Interviewer: The target is a winged helix-turn-helix domain-containing protein from Aliarcobacter.

Target sequence: MKSKRSKSQKAQIKEWLEDGLEIDFWKAVEYFKCRSLPQRVEELRKEGLKIKTKYEDGTRCATYYLEKEANAK

Starting nanobody, numbered sequentially: QVQLQESGGGLVQPGGSLRLSCAASGLDISYYVVSWYRQAPGKERELVATTGLSGRSIQYADSVKGRFTISRDNAKNTVSLQMNSLKPEDTAVYYCNLFRVSDDSNESYWGQGTQVTVSS

Computed backbone of the complex, before any changes:
Amino acid sequence: MKSKRSKSQKAQIKEWLEDGLEIDFWKAVEYFKCRSLPQRVEELRKEGLKIKTKYEDGTRCATYYLEKEANAK
Amino acid sequence: QVQLQESGGGLVQPGGSLRLSCAASGLDISYYVVSWYRQAPGKERELVATTGLSGRSIQYADSVKGRFTISRDNAKNTVSLQMNSLKPEDTAVYYCNLFRVSDDSNESYWGQGTQVTVSS
């Protein structure tokens, strides 16, 4: 018998990004207990999400976000 | 013209509650991530809470977790911050911020702020 499960780390990160929020390693650990953010991002990219990467000045930590089309209406 | 109008600030005793509101005009907030920031005199502006486009993804500063609740009503074009169990260290000007990422440019709008004072 299987109990009801919470969303996977990938699903939670997907929802976060689709909701317009950015994510880095520290947020992934804090909010989703995910220590493998680059792998989850790669999986999501393979599913078709247009995830961009940026780096803040003075940091080696990648920040990921979804690109949205600017001209929506 | 885009305008953000914060309201709901005031003077309250420690342990009290306030509800801040941010009303937007000239744009549709459903396209923006909405955040509340605060700035006390002599300190840097700090993030308090953020709600994503749908309102389902939410993050809070550690100092306010469990006491503050951010919510958005896209139909009314407003965002609210319910502040409970207020402490003197919550005293600050509170600002709403609308933000979205586009290609090479980010859109960001700020309100003028509303003062919250927690003192006996």

Designer: All structures and binding outcomes here are computed, and none has been measured.

Interviewer: The binder's Val33, in CDR1, rests against the target's Gly20 and Leu21. Should I expect V33W to leave binding intact, or change it?

Designer: Change it, for the worse, in the prediction. No reliable binding arrangement emerges. Tryptophan is probably too bulky to sit so close to this target loop.

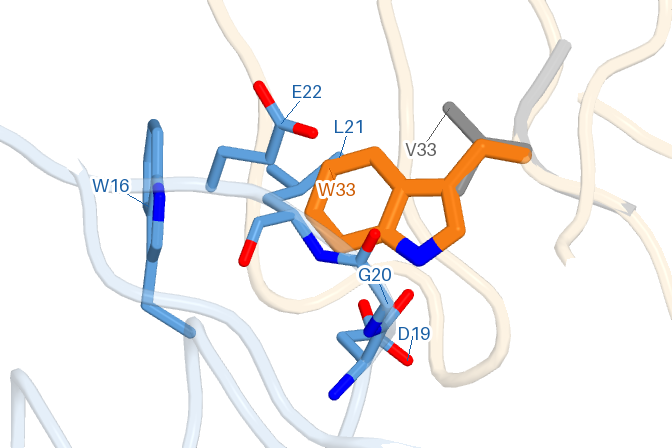
V33W overlaid on the earlier pose near Gly20 and Leu21, with the old side chain gray, the new one orange and target residues blue. Throughout, dashed lines are the polar contacts of just the one model drawn; the text counts only contacts that most of the models share.

Interviewer: In the binder's CDR2, Leu53 and Ser54 hydrogen-bond to target Asp19, and Arg56 forms a salt bridge with target Glu15. Is V33K/L53M/S54V/R56H, which also revisits Val33, expected to increase affinity?

Designer: No; a decrease is expected, and the model cannot place the binder with confidence. Losing the serine hydroxyl and the arginine charge could both matter, but their effects cannot be separated.

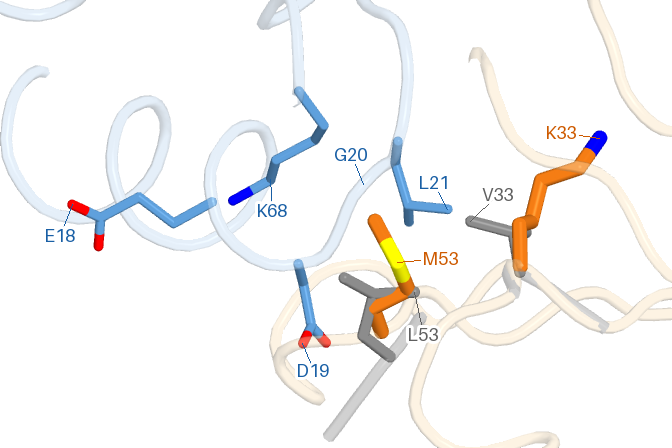
V33K and L53M overlaid on the earlier pose near target Asp19, Gly20 and Leu21.

Interviewer: Binder Gln59 lies against target Trp16 and Tyr31, while Gly55 and Ser102 graze target Asp19 and Lys68, respectively. Suppose G55K/Q59M/S102I were present. Would this be a poorer binder?

Designer: Yes, a poorer one is predicted, with an uncertain pose. The CDR2 turn may need glycine's flexibility, though any of these mutations could be responsible.

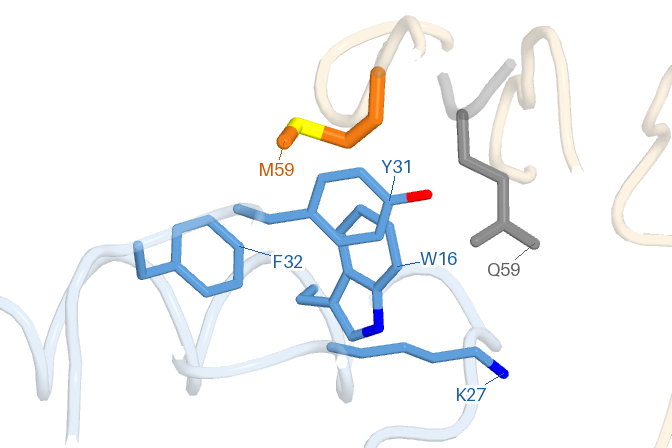
Q59M beside target Trp16, Lys27 and Tyr31.

Interviewer: Ser57, in CDR2, touches the target's Trp16, Asp19 and Leu21 and hydrogen-bonds to Asp19. Does the S57M variant lose affinity?

Designer: No, predicted affinity is preserved. Methionine gives up the side-chain hydrogen bond but keeps the backbone one and reaches target Glu15. Elsewhere, binder Gln59 bonds to target Lys27, while binder Val101 leaves target Tyr65. The gains and losses seem to cancel, and the starting design remains the incumbent.

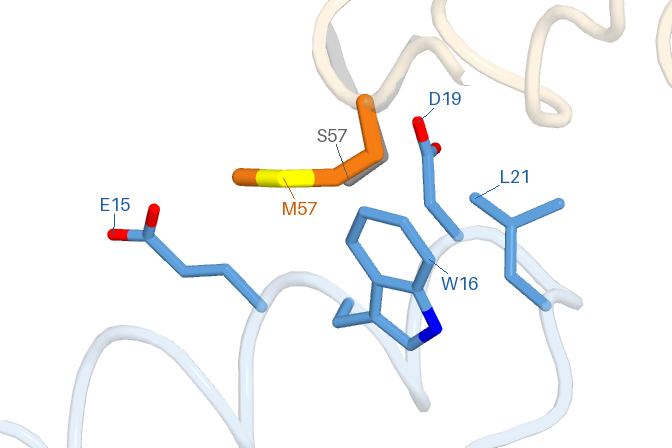
S57M among target Glu15, Trp16, Asp19 and Leu21.

Interviewer: S57R/F99K/S102H pairs that serine with CDR3's Phe99 and Ser102, which only brush target Glu22 and Lys68. Should I expect binding to stay intact, or change?

Designer: Change, for the better, by the prediction, so this becomes the incumbent. The pose shifts. Arg57 forms a salt bridge with target Glu15, and His102 bonds to the target's Glu18 backbone and touches Leu66 and Lys68. Lys99 makes no lasting contact. Arginine plausibly suits the acidic helix, but the credit belongs to the set.

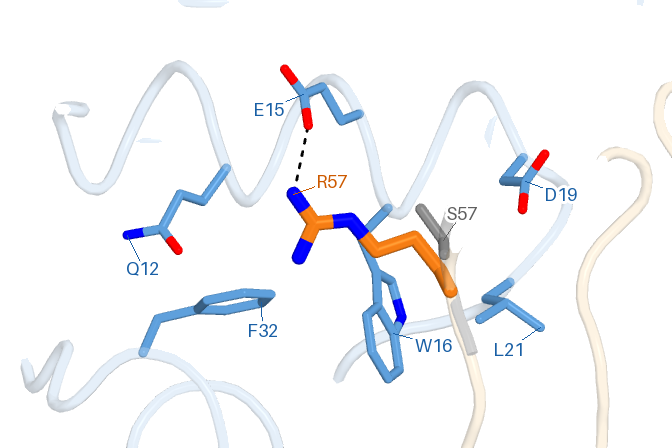
S57R beside target Glu15, Trp16 and Asp19.

Interviewer: T51N/L53F/H102Y/D103S replaces that histidine, along with Leu53 against target Asp19, and Thr51 and Asp103, which skim target Leu21 and Lys68. Is it expected to increase affinity?

Designer: No; a large decrease is expected, with no dependable pose. Tyrosine may not reproduce the histidine's hydrogen bond, but the cause is unresolved.

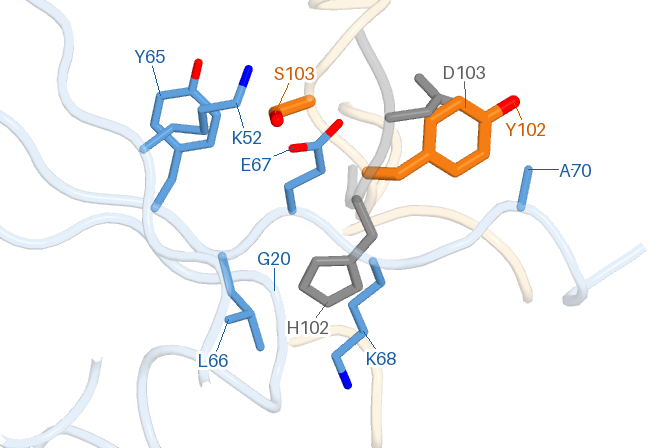
H102Y and D103S near target Leu66, Glu67 and Lys68.

Interviewer: Leu53 contacts target Asp19, partly through a hydrogen bond between their backbones. Suppose L53Y alone were present. Would this be a poorer binder?

Designer: No, a far better one in the prediction, and the new incumbent. Tyr53 keeps the backbone bond and spreads across the target's Glu18, Asp19, Gly20 and Lys68. Binder Tyr31 and Arg100 also settle against Lys68. The ring likely bridges the end of the target helix and the Lys68 loop, with its hydroxyl suiting the polar surroundings.

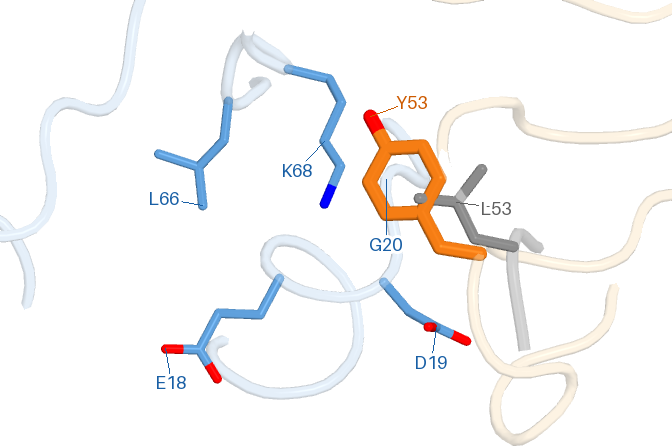
L53Y among target Glu18, Asp19, Gly20 and Lys68.

Interviewer: The binder's Tyr31 touches target Lys68 and Asn71. Its Arg100 touches Lys68 and Ala70 and bonds to the Glu69 backbone. Ser30 grazes target Lys68, and Gly52 grazes Asp19 and Leu21. Does the S30G/Y31F/G52R/R100H variant lose affinity?

Designer: Yes, much of the predicted affinity is lost, and the placement becomes unreliable. Arginine at 52 may crowd the target loop, and histidine lacks Arg100's reach, but neither is tested alone.

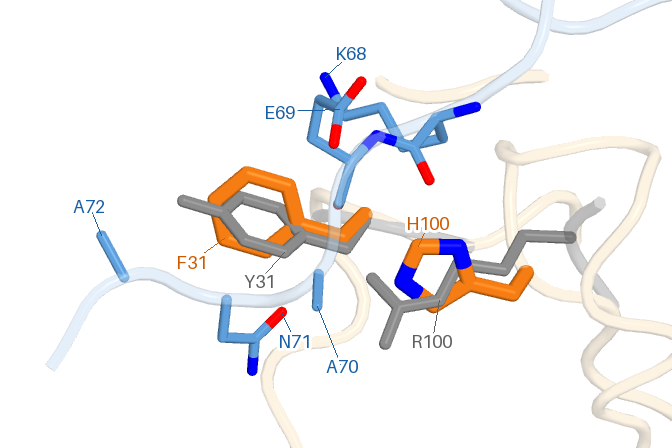
Y31F and R100H overlaid on the earlier pose near target Lys68, Glu69 and Asn71.

Interviewer: Y31R/Y53F/I58L/V101G changes both those binder tyrosines. It also replaces Ile58, which brushes target Trp16, Leu21 and Tyr31, and Val101, which touches target Tyr65 and Glu67 and bonds to the Lys68 backbone. Should I expect binding to stay intact, or change?

Designer: Change, for the worse, as modelled. Phe53 keeps its bonds to target Asp19 but loses Glu18 and Lys68. Arg31 moves to target Ala72, perhaps repelled by Lys68, and Gly101 loses the backbone bond. The hold on Lys68 seems to loosen from several sides.

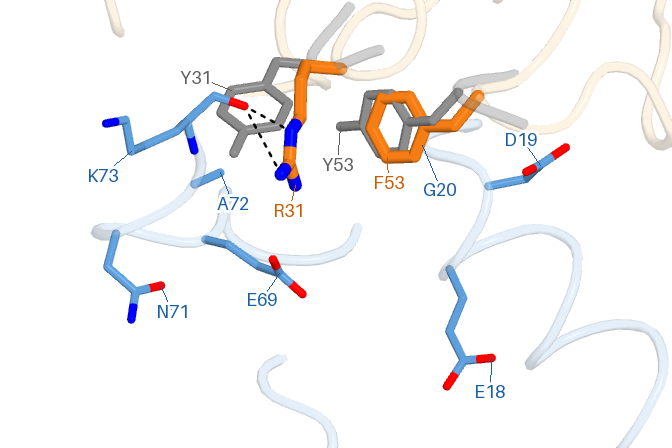
Y53F and Y31R near target Asp19, Gly20 and Ala72.

Interviewer: Back on the incumbent, binder Tyr31 meets target Lys68 and Asn71. Is Y31D expected to increase affinity?

Designer: No; no change is expected. Asp31 forms a salt bridge with target Lys68 but loses Asn71, and binder His102 leaves target Glu69. An exposed charge pair may be worth only as much as the ring it replaces.

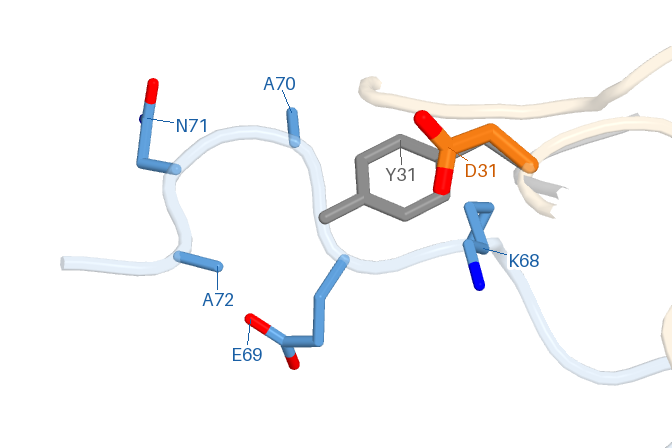
Y31D beside target Lys68 and Asn71.

Interviewer: Suppose Y31D/I58L/V101G were present, also replacing the peripheral Ile58 and the Val101 that bonds to target Lys68. Would this be a poorer binder?

Designer: No, it is predicted to be about as good as before. Asp31 now only grazes Lys68. CDR3 loses links to target Glu67 and Lys52, but His102 finds target Glu22 and Lys54, which may compensate. Since I58L and V101G are tolerated here, the earlier loss more likely involves Y31R or Y53F.

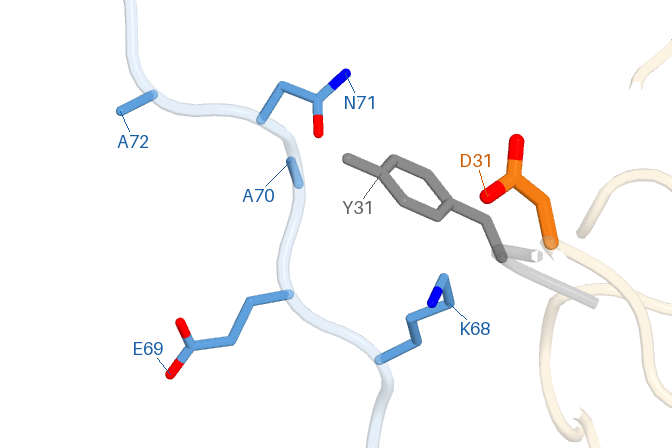
Y31D near target Lys68, Glu69 and Asn71.

Interviewer: Val101 also leans on target Tyr65 and Glu67. Does the V101H variant lose affinity?

Designer: Yes, a loss is predicted. His101 keeps the same partners, so its own contacts don't explain it. Binder Asp104 loses a backbone hydrogen bond to target Glu67, hinting that the larger ring disturbs CDR3.

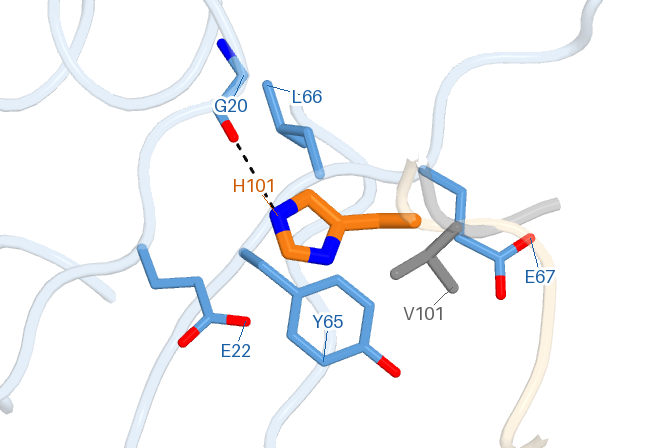
V101H beside target Tyr65 and Glu67.

Interviewer: Binder Arg57 lies along target Glu15, Trp16 and Asp19, pairing with Glu15 but sitting near the like charge of Lys7. Should I expect R57H to leave binding intact, or change it?

Designer: Leave it intact, according to the model. His57 loses the salt bridge but adds contact with target Leu21 and a side-chain hydrogen bond to Asp19, and the Lys7 repulsion disappears. A positive charge appears optional here.

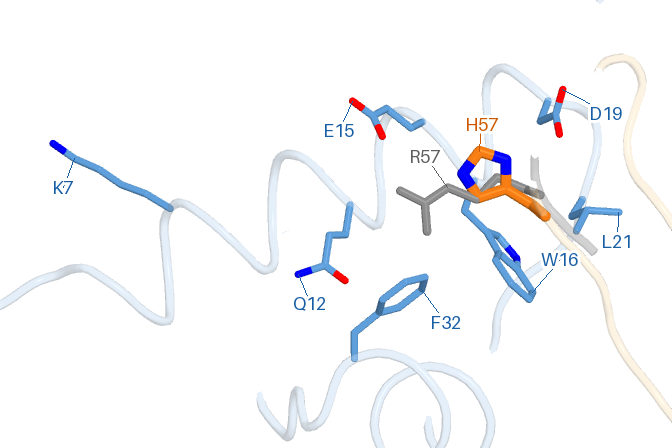
R57H among target Glu15, Trp16, Asp19 and Leu21.

Interviewer: G52Q/Y53R/S54G/G55Y rewrites the stretch of CDR2 where Tyr53 and Ser54 bond to target Asp19 and the flanking glycines skim it. Is an increase in affinity expected?

Designer: No; a large decrease is expected, and no convincing complex forms in the model. Removing the ring and the serine hydroxyl while enlarging both glycines probably dismantles the fit around Asp19.

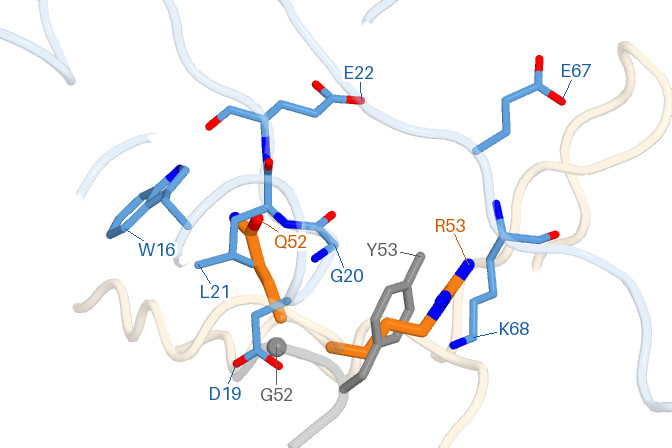
Y53R and G52Q overlaid on the earlier pose near target Asp19, Gly20 and Lys68.

Interviewer: Y31D/V33T/I58T/Q59I replaces binder Tyr31 by target Lys68, Val33 against Gly20 and Leu21, the lightly engaged Ile58, and Gln59 against Trp16. Would that make a poorer binder?

Designer: No, a better one is predicted, and it becomes the incumbent. Asp31 pairs with target Lys68, Thr33 keeps Gly20, Thr58 stays peripheral, and Ile59 touches both Trp16 and Lys27. Binder Arg56 and Arg57 no longer sit close to target Lys7. Y31D alone made no difference, so the others probably contribute, perhaps through isoleucine's nonpolar fit against Trp16.

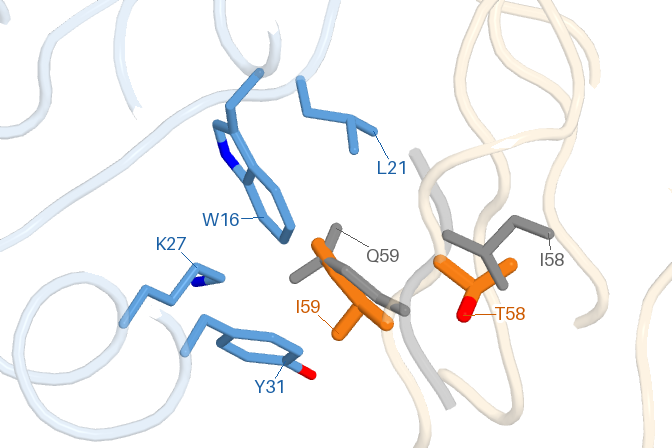
Q59I and I58T near target Trp16, Leu21, Lys27 and Tyr31.

Interviewer: Asn106, in CDR3, has no stable contact with the target. Does the N106D variant lose affinity?

Designer: No, predicted affinity is preserved. Asp106 also stays clear of the target, so its charge presumably has little to act on.

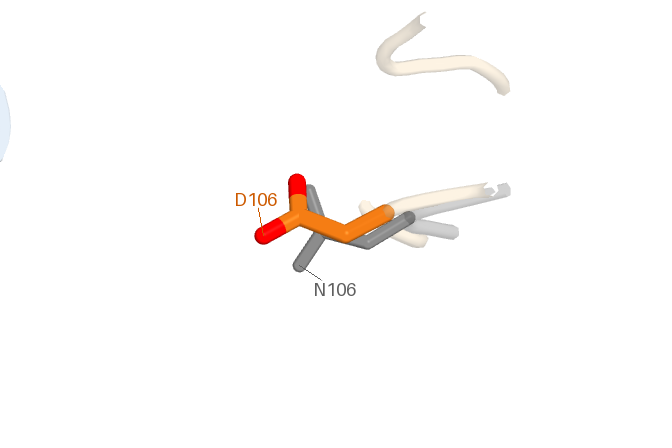
N106D, with no target residue close enough to draw.

Interviewer: Binder Thr33 touches target Gly20, Tyr53 spans Glu18 to Gly20 and Lys68, and Arg57 now pairs with Glu15 and Asp19. Binder Asp104 pairs with target Lys52 and bonds through its backbone to Glu67. Should I expect T33N/Y53L/R57D/D104K to leave binding intact, or change it?

Designer: Change it, for the worse, in the prediction. Asn33 gains a bond to the target's Gly20 backbone, but Leu53 touches only Asp19, Asp57 puts a negative charge beside that aspartate, and Lys104 loses the Lys52 bridge. Binder Asp31 and Arg100 also leave target Lys68. Undoing L53Y probably contributes, given its benefit alone.

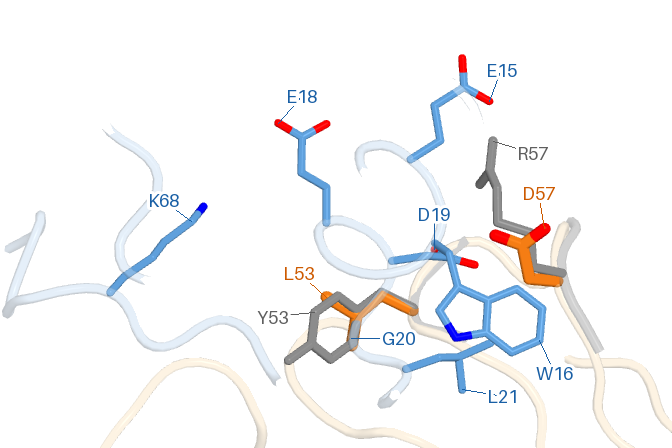
R57D and Y53L near target Glu15, Asp19 and Lys68.

Interviewer: Binder Ile59 sits against target Trp16 and Lys27. Is I59R expected to increase affinity?

Designer: No; a decrease is expected. Arg59 still touches Trp16 but trades Lys27 for the target's Tyr31. A positive side chain may be unwelcome near that lysine.

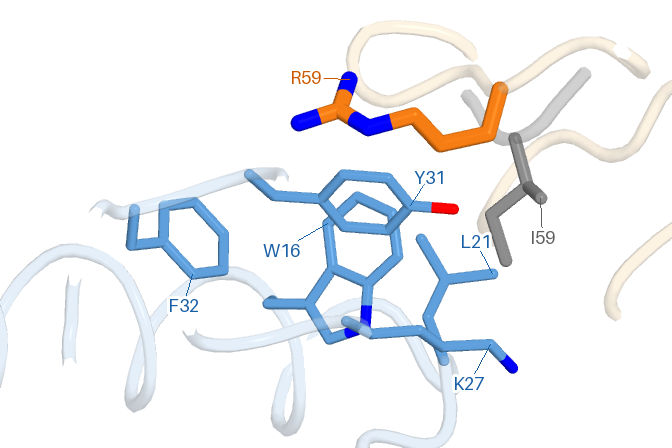
I59R near target Trp16, Lys27 and Tyr31.

Interviewer: Which design comes out best overall?

Designer: The one carrying S57R/F99K/S102H, L53Y and Y31D/V33T/I58T/Q59I. It is predicted to bind far better than the start, with a confidently modelled interface.

Final sequence: QVQLQESGGGLVQPGGSLRLSCAASGLDISDYTVSWYRQAPGKERELVATTGYSGRRTIYADSVKGRFTISRDNAKNTVSLQMNSLKPEDTAVYYCNLKRVHDDSNESYWGQGTQVTVSS

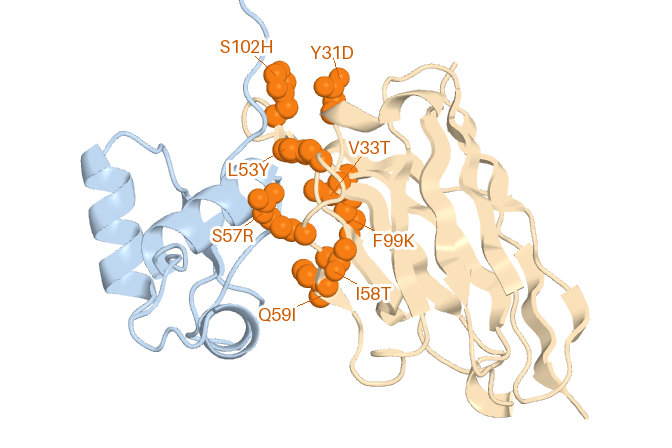
The final complex, with the target pale blue, the binder pale orange and the mutated side chains as orange spheres.

Interviewer: What does this target want from a binder?

Designer: The predictions favor a CDR2 fitted around target Asp19, with Ser54 hydrogen-bonding to it and Tyr53 reaching across to Lys68. That tyrosine is the clearest single gain. Binder position 57 accepts arginine or histidine against the acidic helix, while 59 prefers isoleucine to arginine beside target Trp16 and Lys27. In CDR1, they favor a small residue at 33 against target Gly20, and tyrosine or aspartate at 31 beside Lys68. CDR3 holds the target's Glu67 and Lys68 largely through backbone bonds, with Asp104 pairing with Lys52.

They disfavor tryptophan at binder position 33, histidine at 101 and arginine at 59. On weaker evidence from combined mutations, they also argue against enlarging binder Gly52 or Gly55, or placing an acid beside target Asp19.